# Reading a Nanobody Interface, One Mutant at a Time

How does a binder hold a surface where greasy side chains lie among charges and exposed backbone? Covering the hydrophobic groups releases water, but any polar group buried alongside them needs a new partner. That is the problem posed by this site on a creatinase N-terminal domain-containing protein from Fastidiosibacteraceae, and our binder is a 125-residue nanobody. Every structure and binding outcome here is a computer prediction, not a measurement.

Target sequence: MNNQNQLLQLLSLRLKDYDAIVVGEDKKMYIAGIIPLINDANINFMLPIYIAQTTRHIALIKTKLETAGIRVIYILDNRYTIEENEPTGEELIKLWHIENDSVLITSSHCDISQQNPGYPVFDKIMPIIDPCEL

Starting nanobody: QVQLQESGGGLVQPGSSLRLSCAASGFDFELFFMHWVRQAPGKGPEWVSIINPNGNGTNYATSVKGRFSISRDNPSKTLYLQMNSLRPEDSAVYYCARPEGGRGYSRDPDDLDYRGQGTQVTVSS

A model of the two together, with the target as the first chain:
């Protein structure tokens, strides 16, 4: 079972407990890679998908949704490069105590084995398929 | 402060169309799933339709699929139900509702928050 199928299976089981999906990803290419998989998992739930390219935008969306009492699952990249000195996805998850409501997406070259982070970690999904690596 | 006000019902002949409206106020309408539920005399509430917050996801009860269309206008905080090819069995009081406690996808009428009086639809020859 490959990385994409495992992520799809996890989301298909988890989305029933939420009212919204927040995707944090600074690169449009990776957004285009993950959205189709999220849509497949989301077909029966129709949860709104909020896309943020900066950690500041993630924070604004989180505050608005949580103040309204909306249960949110977060699908977050680890590195954000549009604004200066942005925290990583790991730092946000710890700061906001959202380990139980988060999935981290990272490059296949990242050190995923640093420790048990308490939330699922998956490799990034490319929309333009490289026949050599997929 | 949460208010929902249904309108647009009436007495019509079979095969007719009606458009129901639901004016919302007192909450961030654009963040919530919205539902239509109907109740005929002597029956329990029947879930009719759902629309997600941004309006691009909808679903319908089997009994109305293909005939009814749910929509929303977030700037005006208004929910709609276009009802086409009306049948006598569509006669009911129609209510709009938002989720109670954030369970937006639930089709269970008991998970919904009702604040309006409803609007009567009667389909009779």
């Amino acid at each position: 079972m490959n990385n994409q199928n495992q992520l799809l299976q996890l989301l298909s089981l988890r989305l029933k407990d939420y009212d919204a999906i927040v995707v944090g990803e600074d690169k449009k290419m990776y957004i285009a890679g993950i959205i189709p998989l999220i849509n497949d998992a989301n077909i029966n739930f129709m949860l709104p998908i909020y896309i943020a390219q900066t950690t500041r935008h993630i924070a604004l969306i989180k505050t608005k949704l949580e103040t309204a009492g909306i249960r949110v699952i977060y699908i977050l990249d680890n590195r954000y490069t549009i604004e200066e000195n942005e925290p990583t996805g790991e730092e946000l998850i710890k700061l906001w105590h959202i380990e139980n409501d988060s999935v981290l997406i990272t490059s296949s070259h990242c050190d995923i084995s640093q420790q048990n982070p308490g939330y699922p970690v998956f490799d990034k999904i490319m929309p333009i398929i490289d026949p050599c690596e997929l | 402060q949460v208010q929902l006000q249904e309108s647009g019902g009436g007495l019509v002949q079979p095969g007719s169309s009606l458009r129901l409206s639901c004016a919302a106020s007192g909450f961030d309408f654009e963040l919530f799933f919205m539902h239509w539920v109907r109740q005929a005399p002597g029956k329990g509430p029947e879930w009719v339709s759902i629309i997600n917050p941004n309006g691009n996801g909808t679903n319908y009860a089997t009994s109305v699929k293909g005939r009814f269309s749910i929509s929303r206008d977030n700037p005006s905080k208004t929910l709609y139900l276009q009802m086409n090819s009306l049948r006598p069995e569509d006669s009911a009081v129609y209510y709009c509702a938002r989720p109670e406690g954030g369970r937006g996808y639930s089709r269970d009428p008991d998970d919904l928050d009702y604040r309006g009086q409803g609007t009567q639809v009667t389909v009779s020859s």

Numbering runs sequentially along each chain and follows no antibody scheme.

In the starting nanobody's CDR1, E30 forms a salt bridge with target K64, while L31 and F32 lie against the target's K64 to I70 stretch. Binder F33, with I50, N52 and P53 of CDR2, covers the target loop from M46 to P48. In CDR3, G104 and Y105 reach target K16, D19 and F45. Each mutant is built on and compared with the baseline, the best design so far.

## 1. G101R + D110S

Q: Binder G101 and D110, both in CDR3, have no steady contact with the target. What is your call on G101R + D110S: keep, cut, or indifferent?

A: Keep; predicted binding improves, and both replacements enter the baseline. Neither new residue settles against the target, so contacts do not explain the gain. Both make the binder more positive, which may suit a target that is acidic overall, but neither can be credited alone.

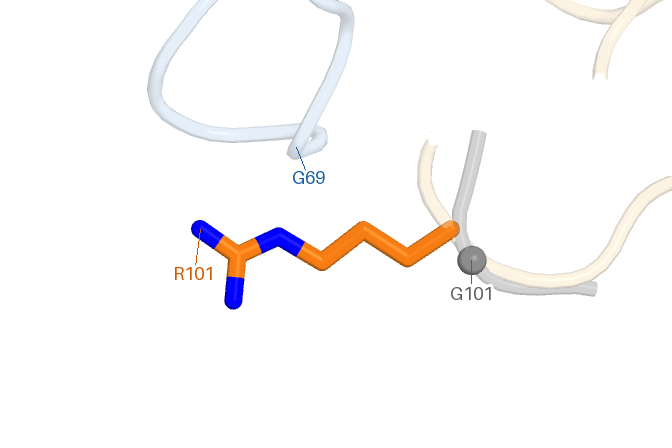
G101R near target G69, with the old side chain gray, the new one orange and target residues blue. These views use one predicted model apiece and draw its polar contacts as dashes; the discussion ignores those that don't recur across predictions.

## 2. P53W

Q: Binder P53 in CDR2 rests on target P48. If we introduce P53W, what happens to binding?

A: Predicted binding decreases sharply, so P53 stays. The mutant has no reliable placement on the target. Proline against proline is a compact fit, and a bulky indole probably cannot occupy the same space.

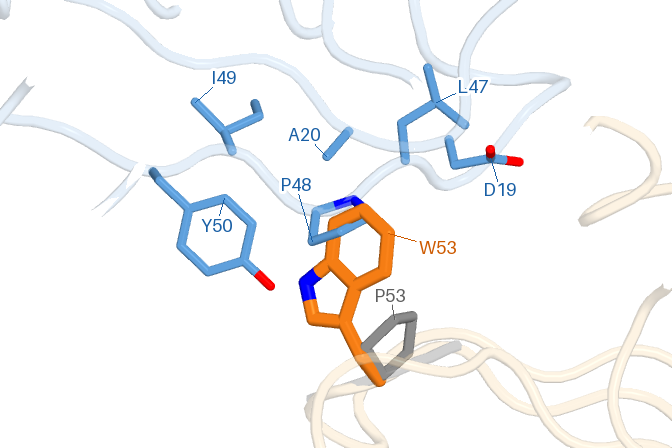
P53W overlaid on the baseline pose, near target L47, P48 and Y50.

## 3. L31S

Q: Binder L31 in CDR1 lies against K64 and L65 of a target helix. How would you characterise the impact of L31S on the bound state?

A: The modelled bound state is strongly destabilised, and we retain L31. No convincing complex emerges. Serine is short and polar, so it likely leaves bare the hydrocarbon surface that leucine covers.

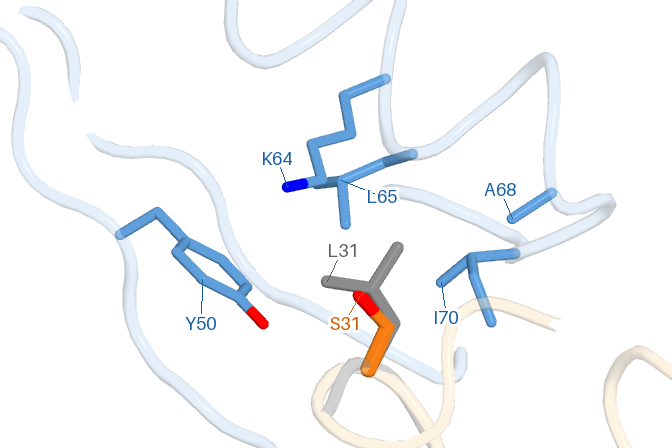
L31S overlaid on the baseline pose, near target K64, L65 and I70.

## 4. F32Y

Q: Binder F32 in CDR1 touches target A68 and I70. Does F32Y make this binder stickier?

A: No, it is predicted to be less sticky, and F32 remains. Tyrosine forms a hydrogen bond to the backbone of target A68, but the ring's packing is lost. The new bond apparently fails to repay that loss and the cost of stripping water from a hydroxyl.

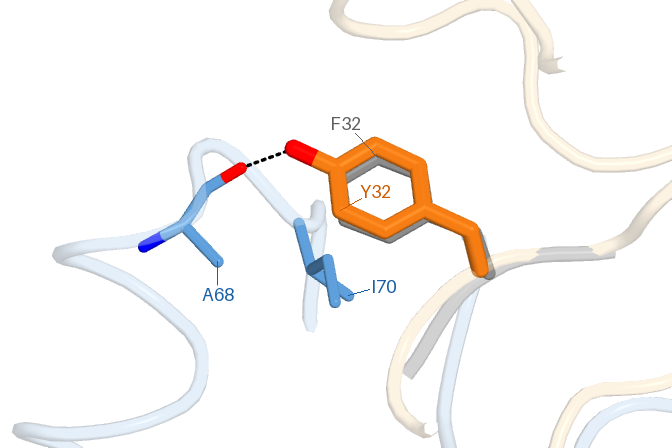
F32Y beside target A68 and I70.

## 5. F33I

Q: Binder F33 in CDR1 spans target M46, L47 and P48. Would F33I tighten or loosen the grip?

A: Loosen it greatly, by prediction, so the baseline stands. The mutant finds no dependable pose. Isoleucine is hydrophobic too, which suggests that this loop needs the breadth of a flat ring as well as its greasiness.

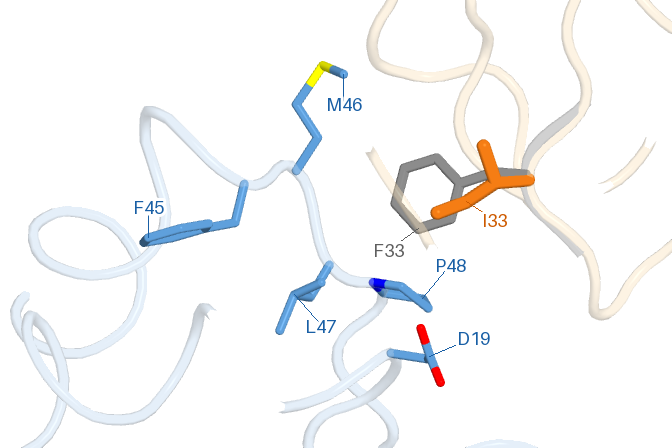
F33I overlaid on the baseline pose, near target M46, L47 and P48.

## 6. R103W

Q: Binder R103 in CDR3 only grazes target D19 and R71. Is R103W one to keep, one to cut, or a matter of indifference?

A: Cut; computed binding worsens severely, and the binder's position becomes uncertain. Such faint contacts hardly explain so large a loss. Arginine's charge may matter near the target's acidic D17 and D19 even without a steady salt bridge.

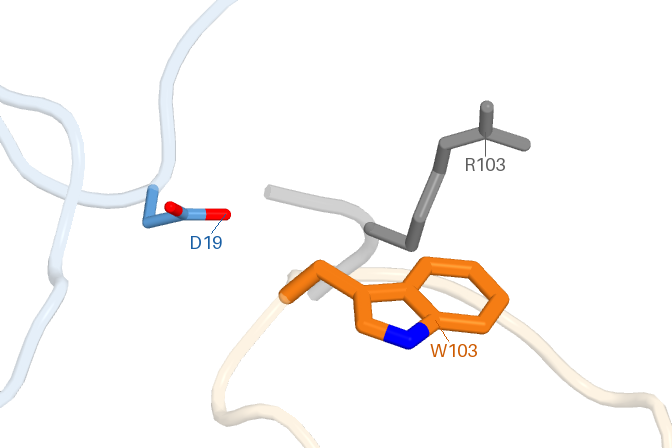
R103W with target D19.

## 7. Y105P

Q: Binder Y105 in CDR3 leans on target K16 and F45 and hydrogen-bonds to the K16 backbone. Suppose we make Y105P: what happens to binding?

A: Predicted binding increases greatly, and P105 joins the baseline. Proline gives up the hydrogen bond but nestles against target K16, F45 and L47.

The rest of the interface shifts too. Binder L31 reaches target I70, and binder R101 meets target G69 while nearing the like charge of R71. Binder E30 loses its salt bridge to K64, F32 leaves A68, and G102 loses a backbone hydrogen bond to R71. Proline's compact ring probably fits this hydrophobic patch better, and its restricted backbone may hold CDR3 in a useful shape.

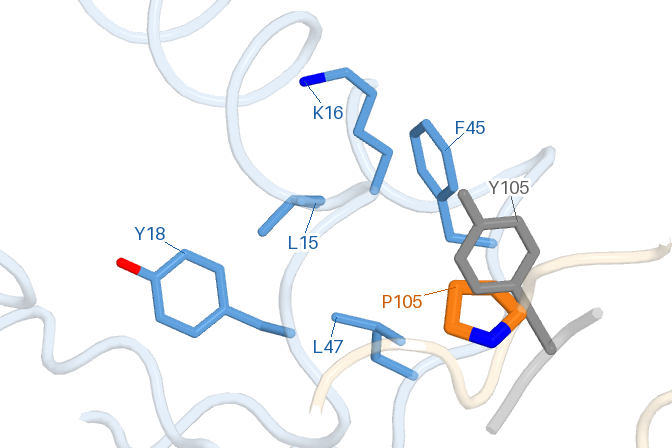
Y105P among target K16, F45 and L47.

## 8. N52Y + G104A

Q: Binder N52 in CDR2 touches target M46 and hydrogen-bonds to its backbone, while binder G104 in CDR3 bonds through its own backbone to target D19. What does N52Y + G104A do to the bound state?

A: It is predicted to be heavily destabilised, and neither replacement is carried forward. No trustworthy pose is found. Tyrosine may be too long to copy asparagine's bond, and alanine may crowd the CDR3 turn, but this mutant cannot separate the two effects.

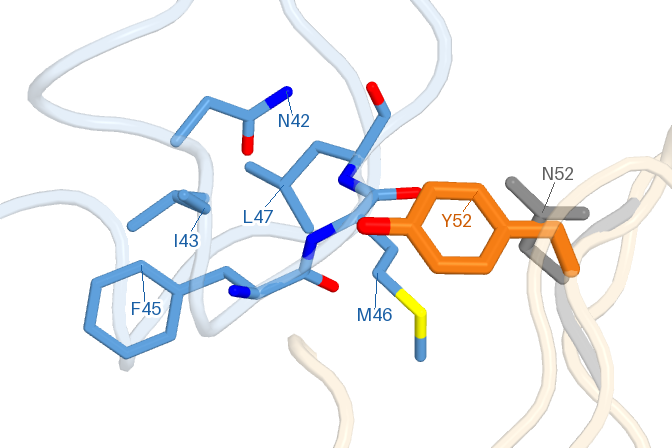
N52Y overlaid on the baseline pose, near target F45, M46 and L47.

## 9. N52F

Q: Now binder N52, with its packing and hydrogen bond at target M46, changes alone. Does N52F give a stickier binder?

A: No, it is expected to be far less sticky, so N52 stays. The complex is again poorly defined. Phenylalanine adds bulk and has no side-chain group to bond with the target backbone. An aromatic here is therefore enough to do harm, though the effect of G104A remains unknown.

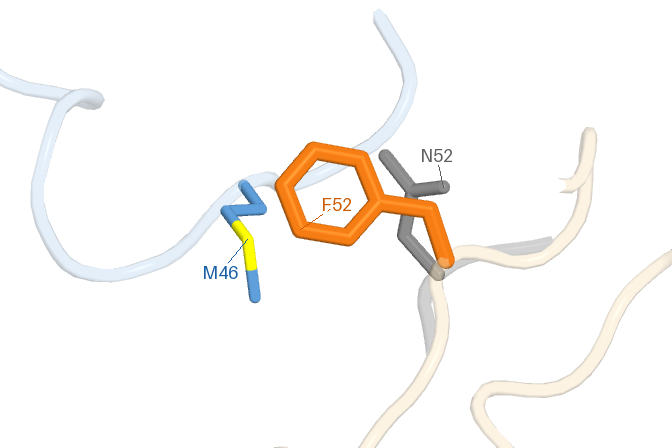
N52F overlaid on the baseline pose, beside target M46.

## 10. D108N

Q: Binder D108 in CDR3 makes no lasting contact with the target. Would D108N tighten or loosen the hold?

A: Tighten it, according to the prediction, and N108 enters the baseline. Asparagine has no steady target partner either, so contacts offer no explanation. Removing a negative charge may ease long-range repulsion from the acidic target, or it may alter how the loop sits.

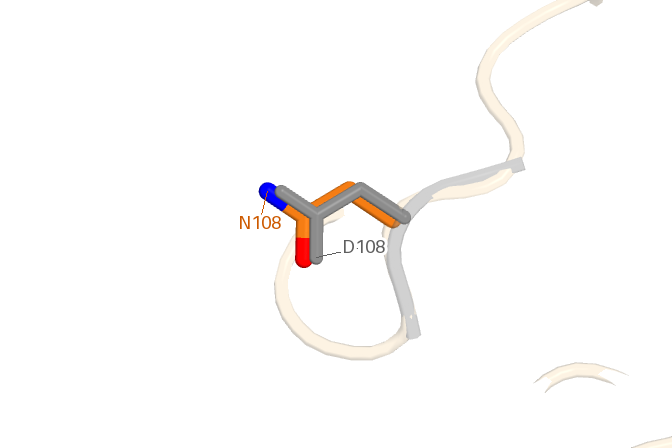
D108N, with no target residue close enough to be drawn.

## 11. F33R + G102D

Q: Binder F33 covers target M46 to P48, and in the current baseline the backbone of binder G102 in CDR3 hydrogen-bonds to target D19. Your call on F33R + G102D: keep, cut, or indifferent?

A: Cut; predicted binding is much worse, with no credible docking. Arginine brings a charge to a hydrophobic loop, and aspartate brings one acid close to another. Either could be responsible.

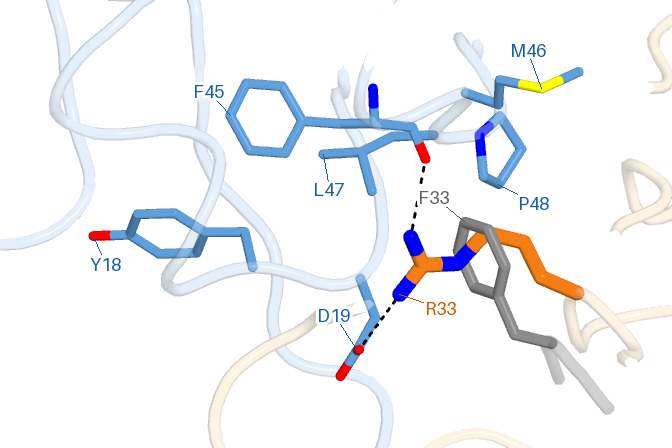
F33R with target D19, M46, L47 and P48.

## 12. R103D

Q: Binder R103 now forms a salt bridge with target D17 and a backbone hydrogen bond to target D19. What happens to binding if we introduce R103D?

A: Computed binding decreases steeply, and R103 is retained. The mutant cannot be placed with confidence. Reversing the charge likely turns attraction into repulsion. Neutral tryptophan also fares badly here, so both results point to a need for positive charge.

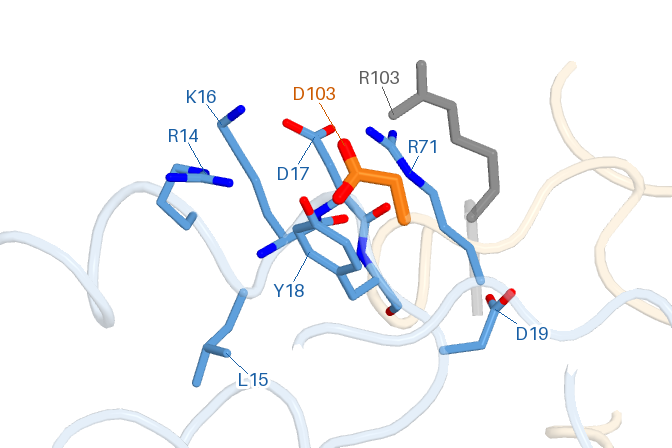
R103D overlaid on the baseline pose, near target D17, D19 and R71.

## 13. L31V + P105R

Q: Binder L31 sits against target K64, L65 and I70, and binder P105 against target K16, F45 and L47. How does L31V + P105R affect the bound state?

A: The modelled bound state is greatly destabilised, and the baseline holds. Valine keeps target K64 and L65 but misses I70. Arginine retains proline's packing partners and hydrogen-bonds to the backbone of target L15, K16 and Y18, yet lies near the positive R71.

Elsewhere, binder E30 regains its salt bridge to K64, F32 returns to A68, and F33 touches D19, while binder D28 parts from A68 and R101 from R71. Shorter reach at 31, or repulsion and lost rigidity at 105, may outweigh the added bonds. We cannot tell which matters more.

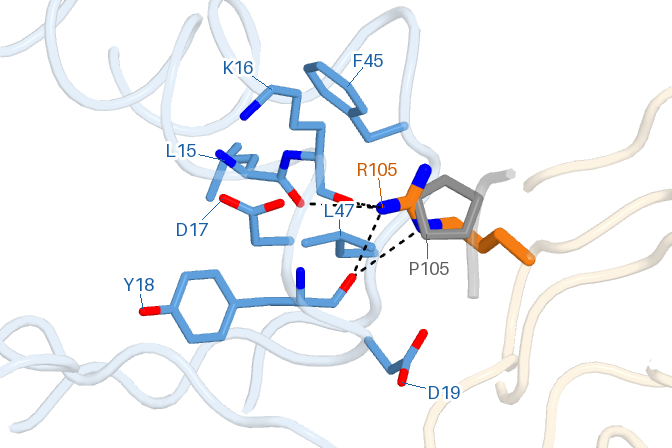
P105R among target L15, K16, Y18, F45 and L47.

## 14. R101Y

Q: Binder R101 in CDR3 lies along target G69 and R71, close to the latter's like charge. Does R101Y make the nanobody stickier?

A: No, it is predicted to be much less sticky, so R101 remains. No clear binding mode survives. Arginine's flexible chain and its contribution to overall charge may be worth more than the local repulsion costs.

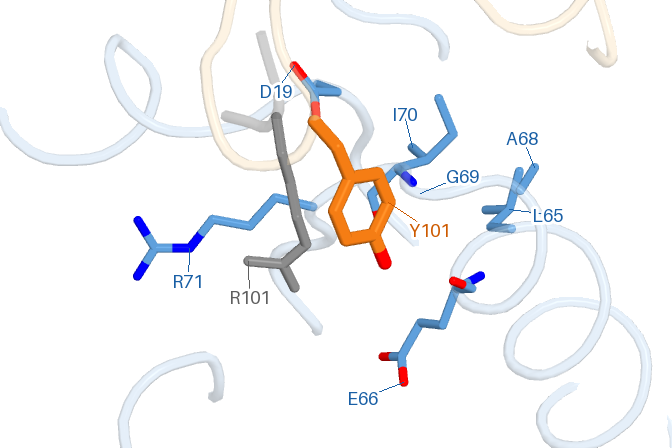
R101Y overlaid on the baseline pose, near target G69, I70 and R71.

## 15. G102H

Q: Binder G102 offers its backbone to target D19 in a hydrogen bond. Would G102H tighten or loosen the grip?

A: Loosen it drastically in the prediction, and we keep G102. The resulting pose is unreliable. Glycine probably lets CDR3 bend and approach closely where a side chain would interfere, which also fits the mutant containing G102D.

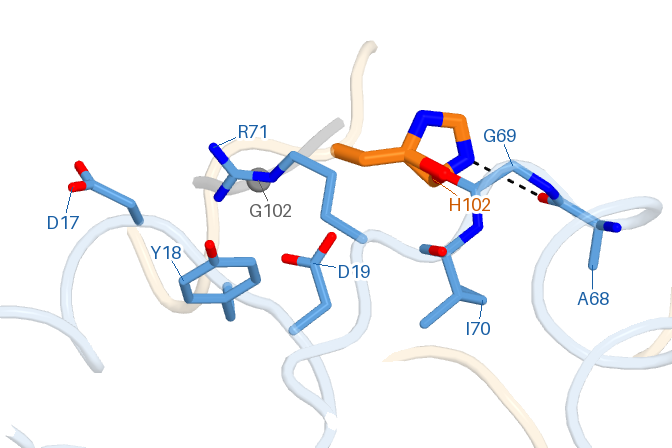
G102H with target D17, D19 and R71.

## 16. F33N

Q: Binder F33 lays its ring across target M46, L47 and P48. What is the verdict on F33N: keep, cut, or indifferent?

A: Cut; expected binding worsens greatly, leaving no well-defined complex. Small, polar asparagine likely cannot cover this hydrophobic loop. Like isoleucine and arginine, it lacks the aromatic face.

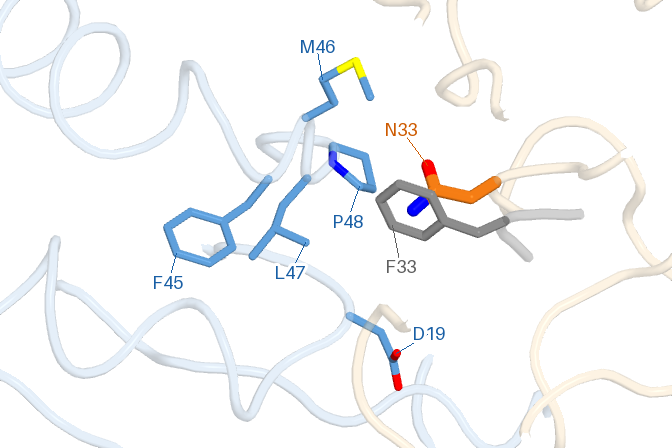
F33N with target M46, L47 and P48.

## 17. F32M

Q: Binder F32 now rests on target I70 alone. If we introduce F32M, what happens to binding?

A: Predicted binding falls a long way, and F32 stays. Methionine makes no steady target contact. In addition, binder R101 moves off target R71 and binder G102 loses its bond to target D19. The phenyl ring may help seat the neighbouring CDR3, and neither a flexible chain nor a hydroxylated ring reproduces its packing.

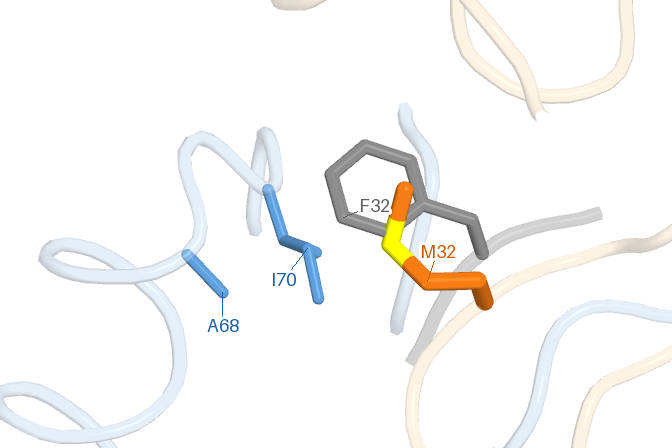
F32M beside target A68 and I70.

## What this target wants

The best design overall is mutant 10, carrying G101R + Y105P + D108N + D110S. It ranks far above the start in predicted binding, and its interface is modelled with confidence.

Final nanobody: QVQLQESGGGLVQPGSSLRLSCAASGFDFELFFMHWVRQAPGKGPEWVSIINPNGNGTNYATSVKGRFSISRDNPSKTLYLQMNSLRPEDSAVYYCARPERGRGPSRNPSDLDYRGQGTQVTVSS

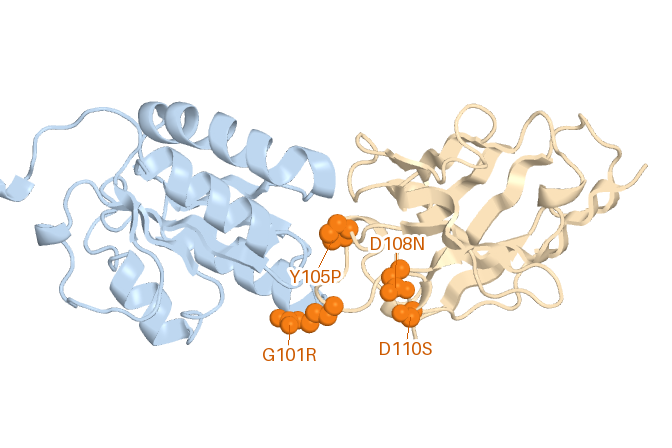
The whole final complex, with the target pale blue, the binder pale orange and the side chains that differ from the start as orange spheres.

The predictions favor closely fitted hydrophobic side chains on the binder: leucine at 31 against target K64, L65 and I70, phenylalanine at 32 against I70, and phenylalanine at 33 across M46 to P48. They favor compact prolines at binder 53, on target P48, and at binder 105, on target K16, F45 and L47. Asparagine at binder 52 supplies a small polar partner for the target's M46 backbone.

In CDR3, they favor arginine at 101 along target G69 and R71, glycine at 102, and arginine at 103 paired with target D17. The backbone of binder 102 to 104 bonds to target D19, although glycine at 104 is never tested alone. Fewer acidic residues further along CDR3 also appear helpful.

They disfavor bulky rings at binder 52, 53 and 101 to 103, an acid facing target D17 and D19, small polar residues at 31 or 33, and giving up either CDR1 phenylalanine at the interface, even in exchange for a new hydrogen bond.